This tutorial concerns the DUF3077 domain-containing protein from unclassified Candidatus Accumulibacter and a nanobody (VHH) modelled against it. Both chains are numbered sequentially as shown, not by an antibody scheme.

Target sequence: MTTTATSFNYPSAAAPVYSIAEGASLGDLSDMLSARLAHLDAILAMTHGEAGEAFRTFRSDTQDTYLWGCRQLATECRELFEQVAARASHGTK

Starting binder, the first reference: QVQLVESGGGLVQAGGSLRLSCAASGFTGGIPNAAWYRQAPGKEREWVAAIFELIGATKYADSVKGRFTISRDNAKNTVYLQMNSLKPEDTAVYYCYVASLGSYWGQGTQVTVSA

Structure prediction before any mutation:
């Protein structure tokens, strides 16, 4: 079995370092996507508004690093969604 | 549905200690970030302590640094605030805050510190 290119690569990789397993079920992928979205929502909630007051006391480079982590999680969500959509179009769950 | 229940408040003499707990139920994941706020009569609600799991960091308002410690127990889905060396100005209703597909505030627990 060949594991291929639908991966959440870290920048600058010529080829994927890791990827979503081809054998993962539609249900497992959907559950993972839901969990990742919940996690992303939770960690972003404390970066703005009243809830973000503590976050704003970090140095700017710490804030950048935190937000970069959030962006990576969003990229993972997008890639999981693409896999869910691809599997749903083949009628597989 | 998510519910947050604070406990551990009460009346204590200045210099004393209390430990507040915030138990989360209906929550399907861990608690990645959480905070404690407080509101004294006639004042705006203010941030007290926060925990950011993604970067392994805690932060405290200047007024409580060195006296208060936020922590959590993932197995119990519970966030704690250890309050030491309490002062009358710490008197307030303390609120737990947790974010997960929305913002969730506890109902509040009263802390009263007598001189």
């Amino acid at each position: 079995m060949t594991t291929t290119a639908t991966s959440f690569n870290y920048p600058s990789a010529a080829a994927p370092v890791y990827s979503i397993a081809e054998g993962a079920s539609l249900g497992d992928l959907s559950d993972m996507l839901s969990a990742r979205l919940a996690h992303l929502d939770a960690i972003l909630a404390m970066t703005h508004g009243e809830a973000g007051e503590a976050f704003r006391t970090f140095r700017s480079d710490t804030q950048d690093t935190y937000l970069w982590g959030c962006r990576q999680l969003a990229t993972e969500c997008r890639e999981l969604f693409e896999q869910v959509a691809a599997r749903a179009s083949h009628g597989t769950k | 549905q998510v519910q947050l229940v604070e406990s551990g408040g009460g009346l204590v003499q200045a210099g004393g200690s209390l430990r507040l707990s915030c138990a989360a139920s209906g929550f399907t994941g861990g608690i990645p970030n959480a905070a404690w706020y407080r509101q004294a009569p006639g004042k705006e609600r203010e941030w007290v302590a926060a925990i950011f799991e993604l970067i392994g960091a805690t932060k405290y308002a200047d007024s409580v640094k060195g006296r208060f410690t936020i922590s959590r127990d993932n197995a119990k889905n519970t966030v704690y605030l250890q309050m030491n060396s309490l002062k009358p100005e710490d008197t307030a209703v303390y609120y737990c805050y947790v974010a997960s597909l929305g913002s969730y505030w506890g109902q509040g627990t009263q802390v009263t510190v007598s001189a």

Every structure and every change in binding described here was computed by a prediction model; nothing was measured in a laboratory.

## Candidate 1: G29F

The first candidate carried one replacement in the CDR1 loop of the binder. Gly29 has no side chain, and it made no steady contact with the target. Phe put a large aromatic ring at that position.

Looking at G29F, the predicted binding verdict was favorable, and the replacement was carried into the reference. In the model, Phe29 lay against Ala35 and Ala38 on a target helix. A likely reason is that the ring added nonpolar contact where glycine had offered none.

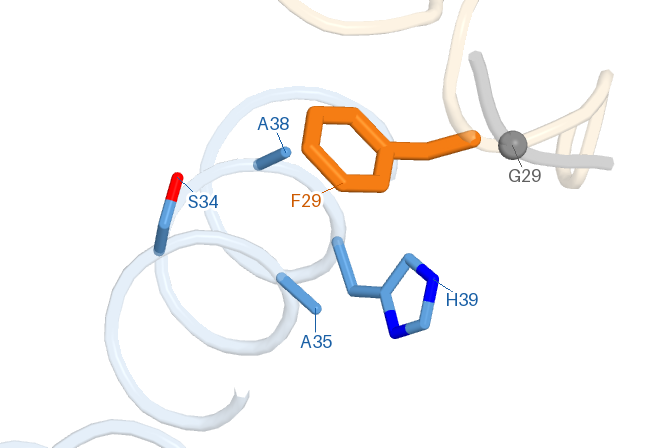
G29F in CDR1, with the old residue in gray, the new Phe in orange and the target's Ser34, Ala35, Ala38 and His39 in blue. Here and below, any dashes link polar atoms that lie close in one sampled model; the text counts only contacts that most of the models share.

## Candidate 2: N33Y + A99V + S100G

Three replacements were made together. In CDR1, Asn33 touched the target's Ile43 and Met46 and hydrogen-bonded to its Tyr66. In CDR3, Ala99 rested on the target's Ala42, while Ser100 only grazed that residue.

The likely effect of N33Y + A99V + S100G, by prediction, was that binding got much weaker, so the reference stood. The model gave no trustworthy placement for this candidate, leaving no new contacts to read. Losing the polar group of Asn33 beside Tyr66 may have contributed, but the three changes cannot be separated.

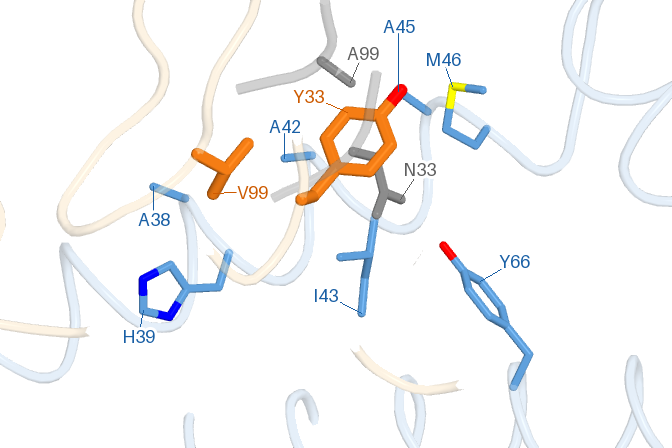
N33Y and A99V, shown with the target's Ala38, His39, Ala42, Ile43, Ala45, Met46 and Tyr66.

## Candidate 3: F52L + S100V

Phe52, in CDR2, sat among five target residues: Met46, Ala54, Phe55, Phe58 and Tyr66. Leu kept that position nonpolar but removed the ring. In CDR3, Ser100, which had only skimmed the target's Ala42, became Val.

F52L + S100V, within the binding region of the binder, was predicted to disfavor binding to the target strongly. The reference was kept. No reliable pose emerged, so the new contacts are unknown. The missing aromatic ring is a plausible cause, though the Val at 100 came with it.

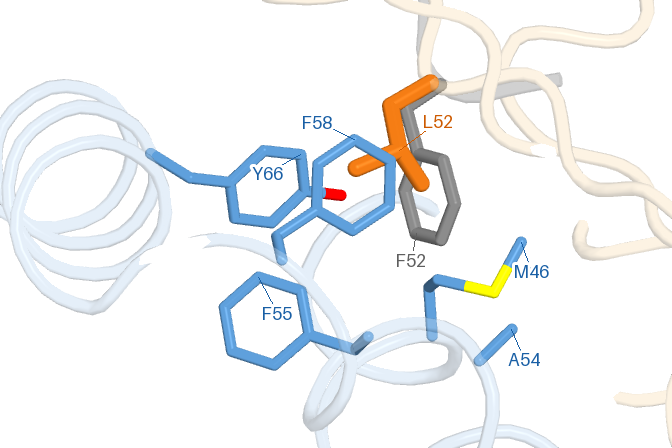
F52L, shown with the target's Met46, Ala54, Phe55, Phe58 and Tyr66.

## Candidate 4: F52M

Here position 52 was changed alone. The reference Phe52 contacted the target's Met46, Ala54, Phe55, Phe58 and Tyr66. Met is also nonpolar and fairly large, but it is flexible and has no ring.

Looking at F52M, the predicted binding verdict was strongly unfavorable, and the reference stayed as it was. The model could not place the complex with confidence. Because nothing else changed, the predicted loss belongs to this replacement. It suggests that nonpolar character alone was not enough here and that the aromatic ring mattered.

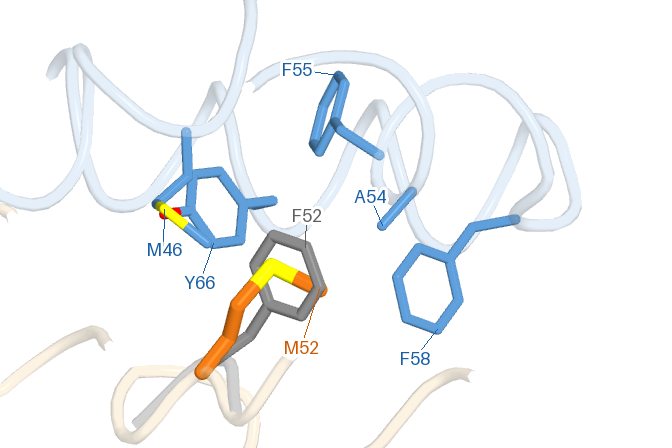
F52M, shown with the target's Met46, Ala54, Phe55, Phe58 and Tyr66.

## Candidate 5: A57I

Ala57, in CDR2, placed its small methyl side chain against the target's Phe58. Ile offered the same ring a larger, branched nonpolar surface.

The likely effect of A57I was that predicted binding got weaker, and the reference was retained. Ile57 still lay against Phe58, but the neighboring binder residue Lys59 lost its packing against the target's Thr57. The bulkier side chain may have disturbed its surroundings, so extra size brought no predicted advantage.

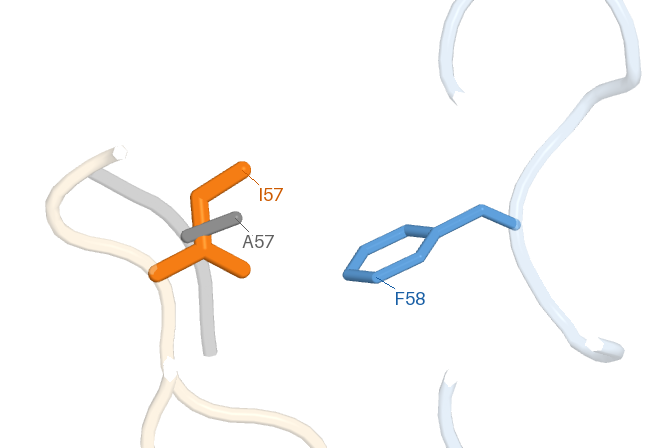
A57I, shown with the target's Phe58.

## Candidate 6: F52M + L101V

This candidate joined F52M to a CDR3 replacement. Phe52 held its contacts with the target's Met46, Ala54, Phe55, Phe58 and Tyr66, while Leu101 rested on the target's Ala38. Val is a shorter nonpolar residue than Leu.

F52M + L101V, within the binding region of the binder, was expected to disfavor binding to the target by a wide margin. The reference did not change. Again there was no dependable placement. Loss of the ring at 52 is a sufficient explanation, since F52M alone had fared similarly; the effect of L101V remains hidden.

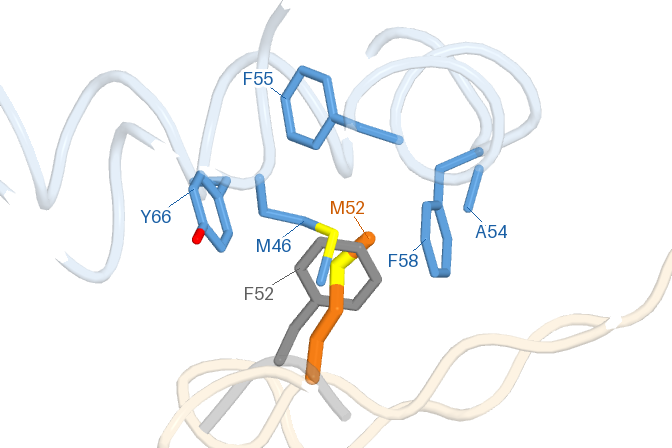
F52M, shown with the target's Met46, Ala54, Phe55, Phe58 and Tyr66.

## Candidate 7: S100M + L101F

Two neighboring CDR3 residues were enlarged. Ser100 only brushed the target's Ala42, and Leu101 lay on its Ala38. Met and Phe both brought more nonpolar surface.

Looking at S100M + L101F, the predicted binding verdict was favorable, and both replacements entered the reference. Met100 now contacted Ala38. Phe101 covered Leu37, Ala38 and Asp41, and its backbone hydrogen-bonded to Asp41, a bond previously made by the backbone of the binder's Gly102. Ala99 lost its contact with Ala42. The larger nonpolar surface probably helped, but the credit is shared.

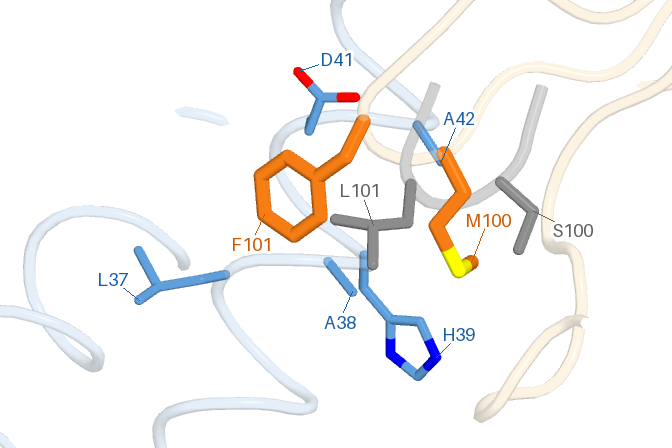
S100M and L101F, shown with the target's Leu37, Ala38, His39, Asp41 and Ala42.

## Candidate 8: F29L + I51V

Phe29, now part of the reference, touched the target's Ser34, Ala35 and Ala38. Leu replaced its ring with a smaller nonpolar side chain. In CDR2, Ile51, which had only slight contact with the target's Met46, became the shorter Val.

The likely effect of F29L + I51V was that predicted binding got neither stronger nor weaker, and the reference was left alone. Leu29 kept only Ala35, Val51 still just skimmed Met46, and the binder's Trp47 lost contact with Thr57. The contacts shrank without a matching predicted penalty, which they do not explain.

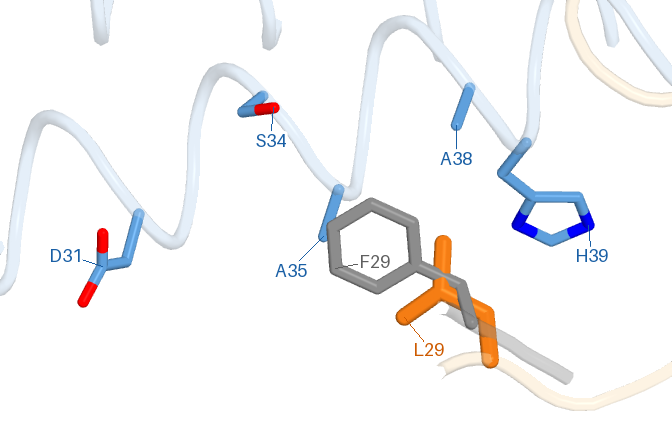
F29L, shown with the target's Asp31, Ser34, Ala35, Ala38 and His39.

## Candidate 9: F29L + P32G + F52I

F29L returned with two more replacements. Phe29 met the target's Ser34, Ala35 and Ala38; Pro32, also in CDR1, met its His39, Ala42 and Ile43; Phe52 met its Met46, Ala54, Phe55, Phe58 and Tyr66. Gly removed a side chain altogether, and Ile removed a ring.

F29L + P32G + F52I, within the binding region of the binder, was predicted to disfavor binding to the target heavily. The reference was unchanged. No confident arrangement was found. Losing the ring at 52 fits the outcome, although P32G could also have contributed.

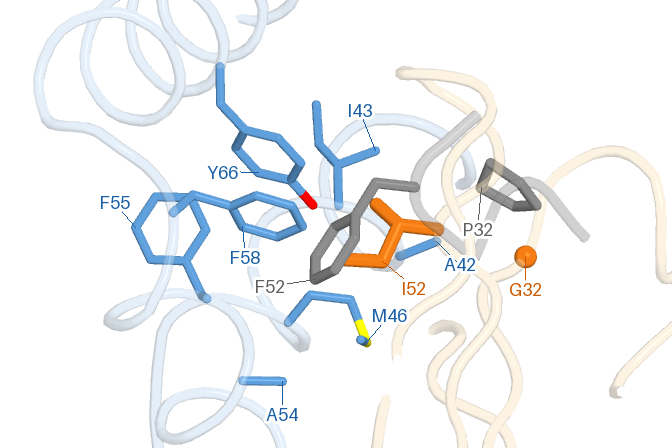
P32G and F52I, shown with the target's Ala42, Ile43, Met46, Ala54, Phe55, Phe58 and Tyr66.

## Candidate 10: F29Y

This replacement kept an aromatic ring at position 29 and added a hydroxyl group. Phe29 contacted the target's Ser34, Ala35 and Ala38.

Looking at F29Y, the predicted binding verdict was neutral, so Phe stayed in the reference. Tyr29 touched the same three target residues. The likely reason is that the ring supplied the same contact, while the added hydroxyl gained no recorded partner.

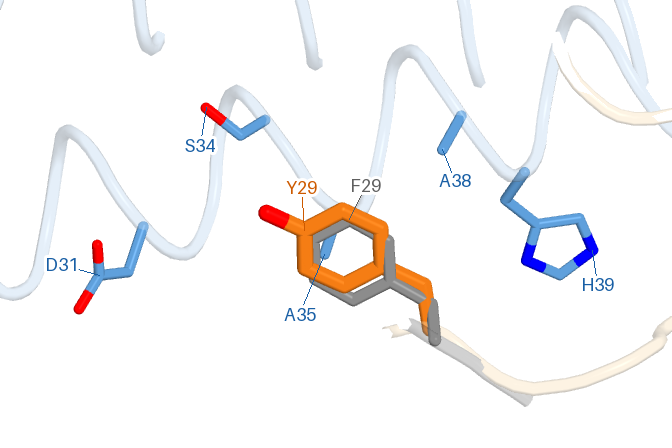
F29Y, shown with the target's Asp31, Ser34, Ala35, Ala38 and His39.

## Candidate 11: F52G + I55G

Two nonpolar CDR2 side chains were removed. Phe52 lay among the target's Met46, Ala54, Phe55, Phe58 and Tyr66, and Ile55 contacted Phe58 and Tyr66 as well.

The likely effect of F52G + I55G was that predicted binding got much weaker, and the reference was kept. The model offered no pose worth trusting. Glycine cannot replace either nonpolar surface, which probably explains much of the loss, but the share due to Ile55 is unknown.

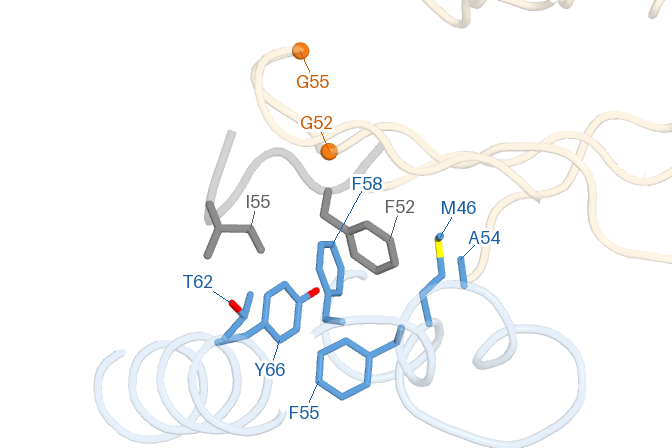
F52G and I55G, laid onto the earlier design's pose, with the target's Met46, Ala54, Phe55, Phe58, Thr62 and Tyr66.

## Candidate 12: L54I + F101L

Leu54, in CDR2, rested on the target's Tyr66 and Gly69. Phe101, in CDR3, covered its Leu37, Ala38 and Asp41, with a backbone hydrogen bond to Asp41. One replacement moved a branch point; the other removed a ring.

L54I + F101L, within the binding region of the binder, was predicted to disfavor binding to the target, and the reference remained. Ile54 touched Ile43 and Tyr66. Leu101 kept Ala38 and the backbone bond but no longer packed against Leu37 or Asp41. Met100 gained Ala42, while Phe29 lost Ser34 and Asn33 lost Ile43. Reduced surface at 101 may be responsible, but the pair was not separated.

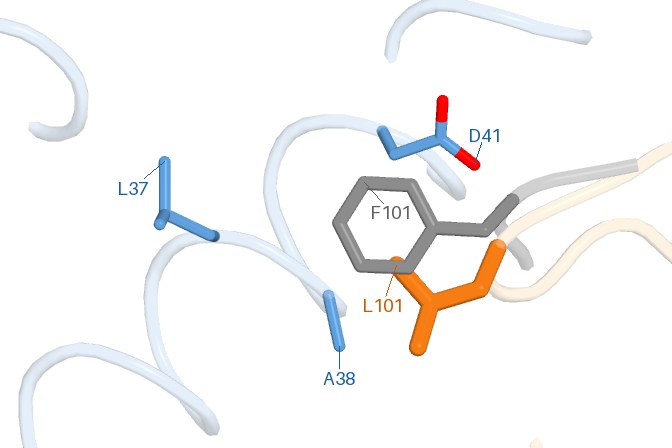
F101L, shown with the target's Leu37, Ala38 and Asp41.

## Candidate 13: K59F

Lys59, in CDR2, used its side chain to hydrogen-bond to the backbone of the target's Thr57, and it also lay against Thr57 and Phe58. Phe exchanged a charged, flexible chain for a nonpolar ring.

Looking at K59F, the predicted binding verdict was strongly unfavorable, and Lys stayed in the reference. The new placement was too uncertain to interpret. A likely reason is that the Phe side chain cannot form the hydrogen bond that Lys made.

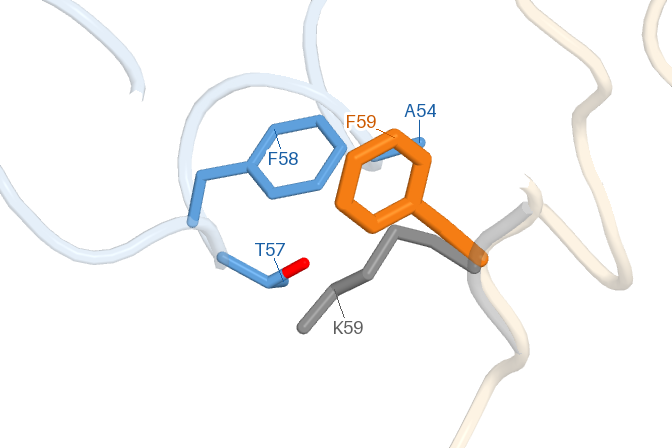
K59F, laid onto the earlier design's pose, with the target's Ala54, Thr57 and Phe58.

## Candidate 14: N33S + F52G + M100S

One residue in each CDR was shortened. Asn33 touched the target's Ile43 and Met46 and hydrogen-bonded to Tyr66; Phe52 contacted Met46, Ala54, Phe55, Phe58 and Tyr66; Met100 rested on Ala38.

The likely effect of N33S + F52G + M100S was that predicted binding got far weaker, leaving the reference in place. The model did not commit to a pose. Loss of the Phe52 ring is the likeliest contributor, with the other two changes unresolved.

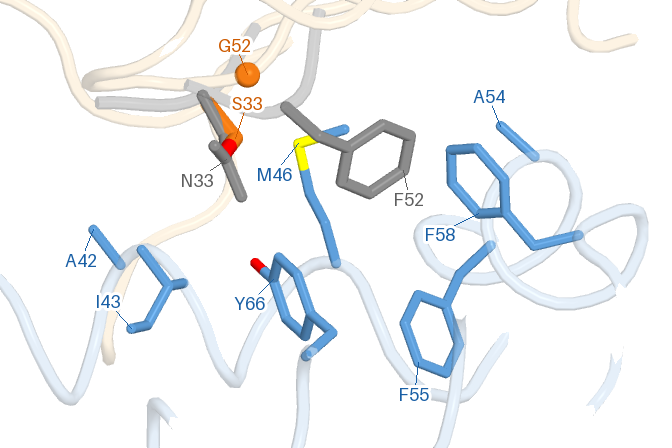
N33S and F52G, laid onto the earlier design's pose, with the target's Ala42, Ile43, Met46, Ala54, Phe55, Phe58 and Tyr66.

## Candidate 15: N33S + Y97N

Asn33 made the contacts just described with Ile43, Met46 and Tyr66. In CDR3, Tyr97 lay against the target's Met46 and Ala51. Ser is shorter than Asn, and Asn lacks the ring of Tyr.

N33S + Y97N, within the binding region of the binder, was predicted to disfavor binding to the target, so the reference was retained. Ser33 kept Met46 but lost Ile43 and the Tyr66 hydrogen bond, and Asn97 had no steady contact. Leu54 gained Ile43, while Pro32 lost it and Lys59 lost its packing on Thr57. The smaller side chains probably reached less of the target, with neither change isolated.

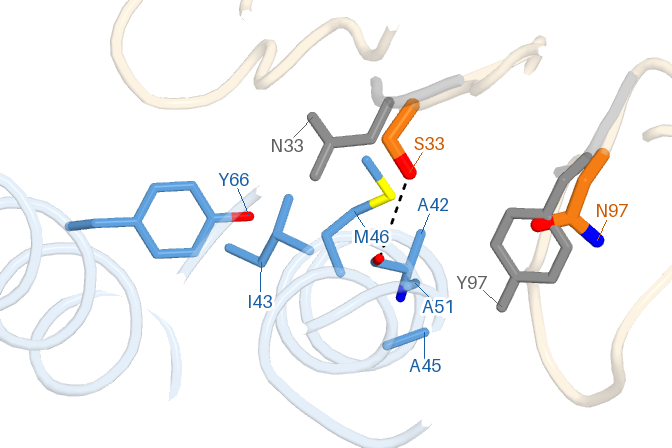
N33S and Y97N, shown with the target's Ala42, Ile43, Ala45, Met46, Ala51 and Tyr66.

## Candidate 16: F52G + F101V

Both replacements removed a ring. Phe52 had its five contacts at the target's Met46, Ala54, Phe55, Phe58 and Tyr66. Phe101 covered Leu37, Ala38 and Asp41, and its backbone hydrogen-bonded to Asp41.

Looking at F52G + F101V, the predicted binding verdict was strongly unfavorable, and the reference held. No well-supported pose was available. The loss of aromatic surface is a reasonable inference, but this pair cannot show how much position 101 contributed.

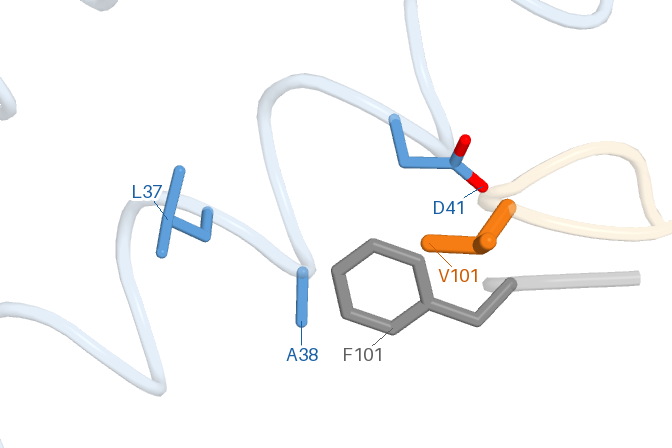
F101V, laid onto the earlier design's pose, with the target's Leu37, Ala38 and Asp41.

## Candidate 17: Y97H

Position 97 was now changed alone. Tyr97 rested on the target's Met46 and Ala51. His kept a ring, but a smaller and more polar one.

The likely effect of Y97H was that predicted binding got weaker, and Tyr stayed in the reference. His97 barely reached Ala51 and lost Met46. Met100 gained Ala42, but Asn33 lost Ile43 and Trp47 lost Thr57. The smaller, more polar ring probably suited these nonpolar neighbors less well.

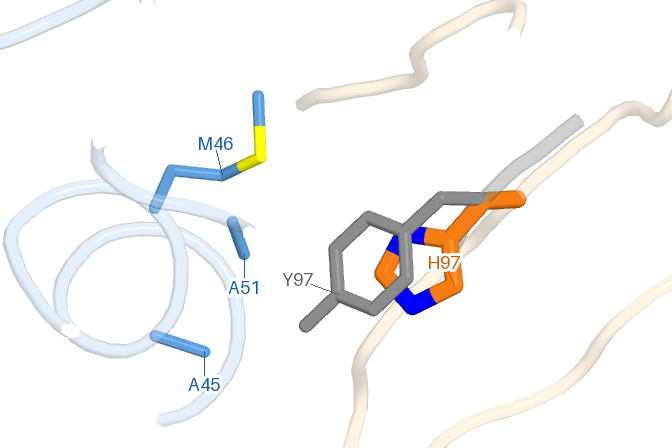
Y97H, shown with the target's Ala45, Met46 and Ala51.

## Candidate 18: G30S + A57L + M100G

Gly30, in CDR1, had no steady contact with the target. Ala57 touched its Phe58, and Met100 lay on its Ala38. The three replacements added a small polar side chain, enlarged a nonpolar one and removed another.

G30S + A57L + M100G, within the binding region of the binder, was predicted to disfavor binding to the target, and the reference did not move. Ser30 remained without a steady contact, Leu57 still touched Phe58, and Gly100 only grazed Ala38, Asp41 and Ala42. Ala99 gained Ala42, but Phe29 lost Ser34 and Ala35, and Trp47 lost Thr57. Lost nonpolar surface at 100 may have contributed; the trial does not isolate it.

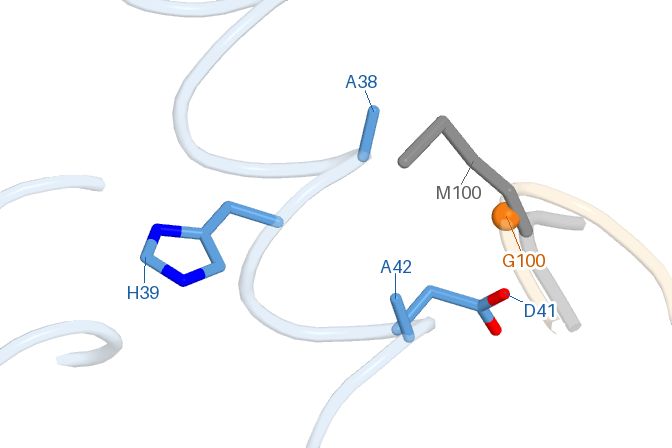
M100G, shown with the target's Ala38, His39, Asp41 and Ala42.

## Candidate 19: I31P + L54V + A99G

One replacement fell in each CDR. Ile31 had no steady contact with the target, Leu54 rested on its Tyr66 and Gly69, and Ala99 only skimmed its Ala42 and Ala45. Pro is more rigid than Ile, Val is shorter than Leu, and Gly has no side chain.

Looking at I31P + L54V + A99G, the predicted binding verdict was favorable, and all three replacements joined the reference. Pro31 still made no steady contact, and Gly99 skimmed the same residues. Val54 touched Ile43 and Tyr66, Phe29 gained His39, and Met100 gained Ala42. Phe29 lost Ser34, while Pro32 and Asn33 lost Ile43. The contacts were rearranged rather than simply increased, so they do not show which replacement helped.

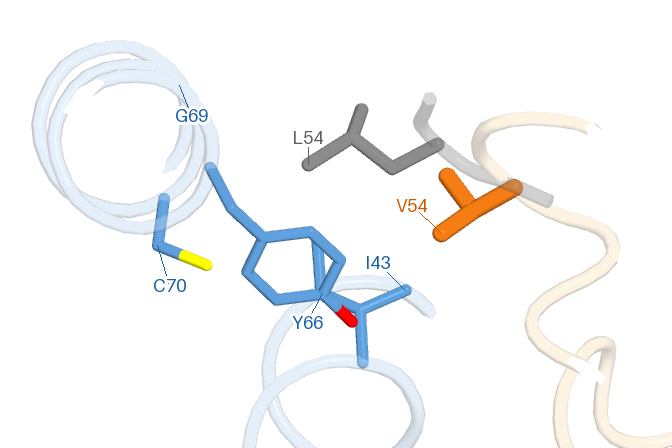
L54V, shown with the target's Ile43, Tyr66, Gly69 and Cys70.

## The final reference

The last reference was the best design overall. It combined G29F, I31P, L54V, A99G, S100M and L101F, and its predicted binding was far better than that of the start. Confidence in the modelled interface was moderate.

Final binder sequence: QVQLVESGGGLVQAGGSLRLSCAASGFTFGPPNAAWYRQAPGKEREWVAAIFEVIGATKYADSVKGRFTISRDNAKNTVYLQMNSLKPEDTAVYYCYVGMFGSYWGQGTQVTVSA

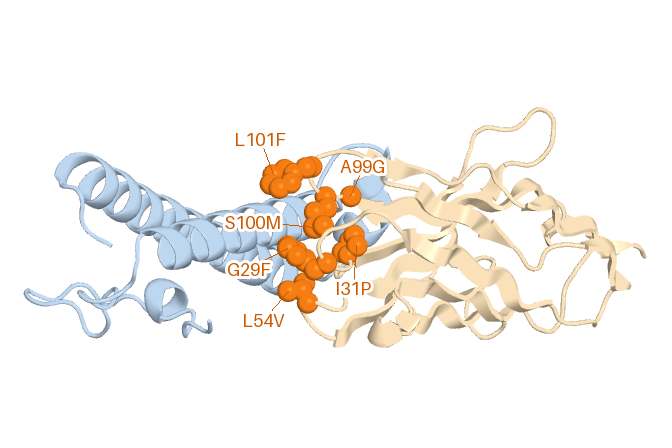
The whole final complex, with the target in pale blue, the binder in pale orange and the side chains that differ from the start as orange spheres.

## What this target wants from a binder

The predictions favor a largely nonpolar binder surface, supported by a few well-placed polar contacts. Phe52 is the clearest requirement: it sits among Met46, Ala54, Phe55, Phe58 and Tyr66 of the target, and even Met alone was strongly disfavored. Lys59 should stay, since its side chain bonds to the backbone of Thr57 and Phe was a poor substitute. Tyr97 is preferred over His beside Met46 and Ala51.

Position 29 benefits from a large nonpolar side chain facing Ala35 and Ala38; Phe and Tyr were predicted to be equivalent, and Leu was tolerated alongside I51V. Met100 and Phe101 suit the surface around Leu37, Ala38 and Asp41, though they were favored only as a pair. Asn33 is best kept for its bond to Tyr66, although its replacements were never tested alone. Ala57 should stay small: Ile was disfavored by itself, and Leu within a combination.

Val54, Pro31 and Gly99 are favored together, with their separate effects unknown. Arg45, which forms a salt bridge with the target's Glu50, and Tyr37, whose side chain bonds to the Glu50 backbone, were never varied, so keeping them is the cautious choice. Above all, avoid removing the ring at 52, losing the Lys at 59, or assuming that a larger side chain always helps.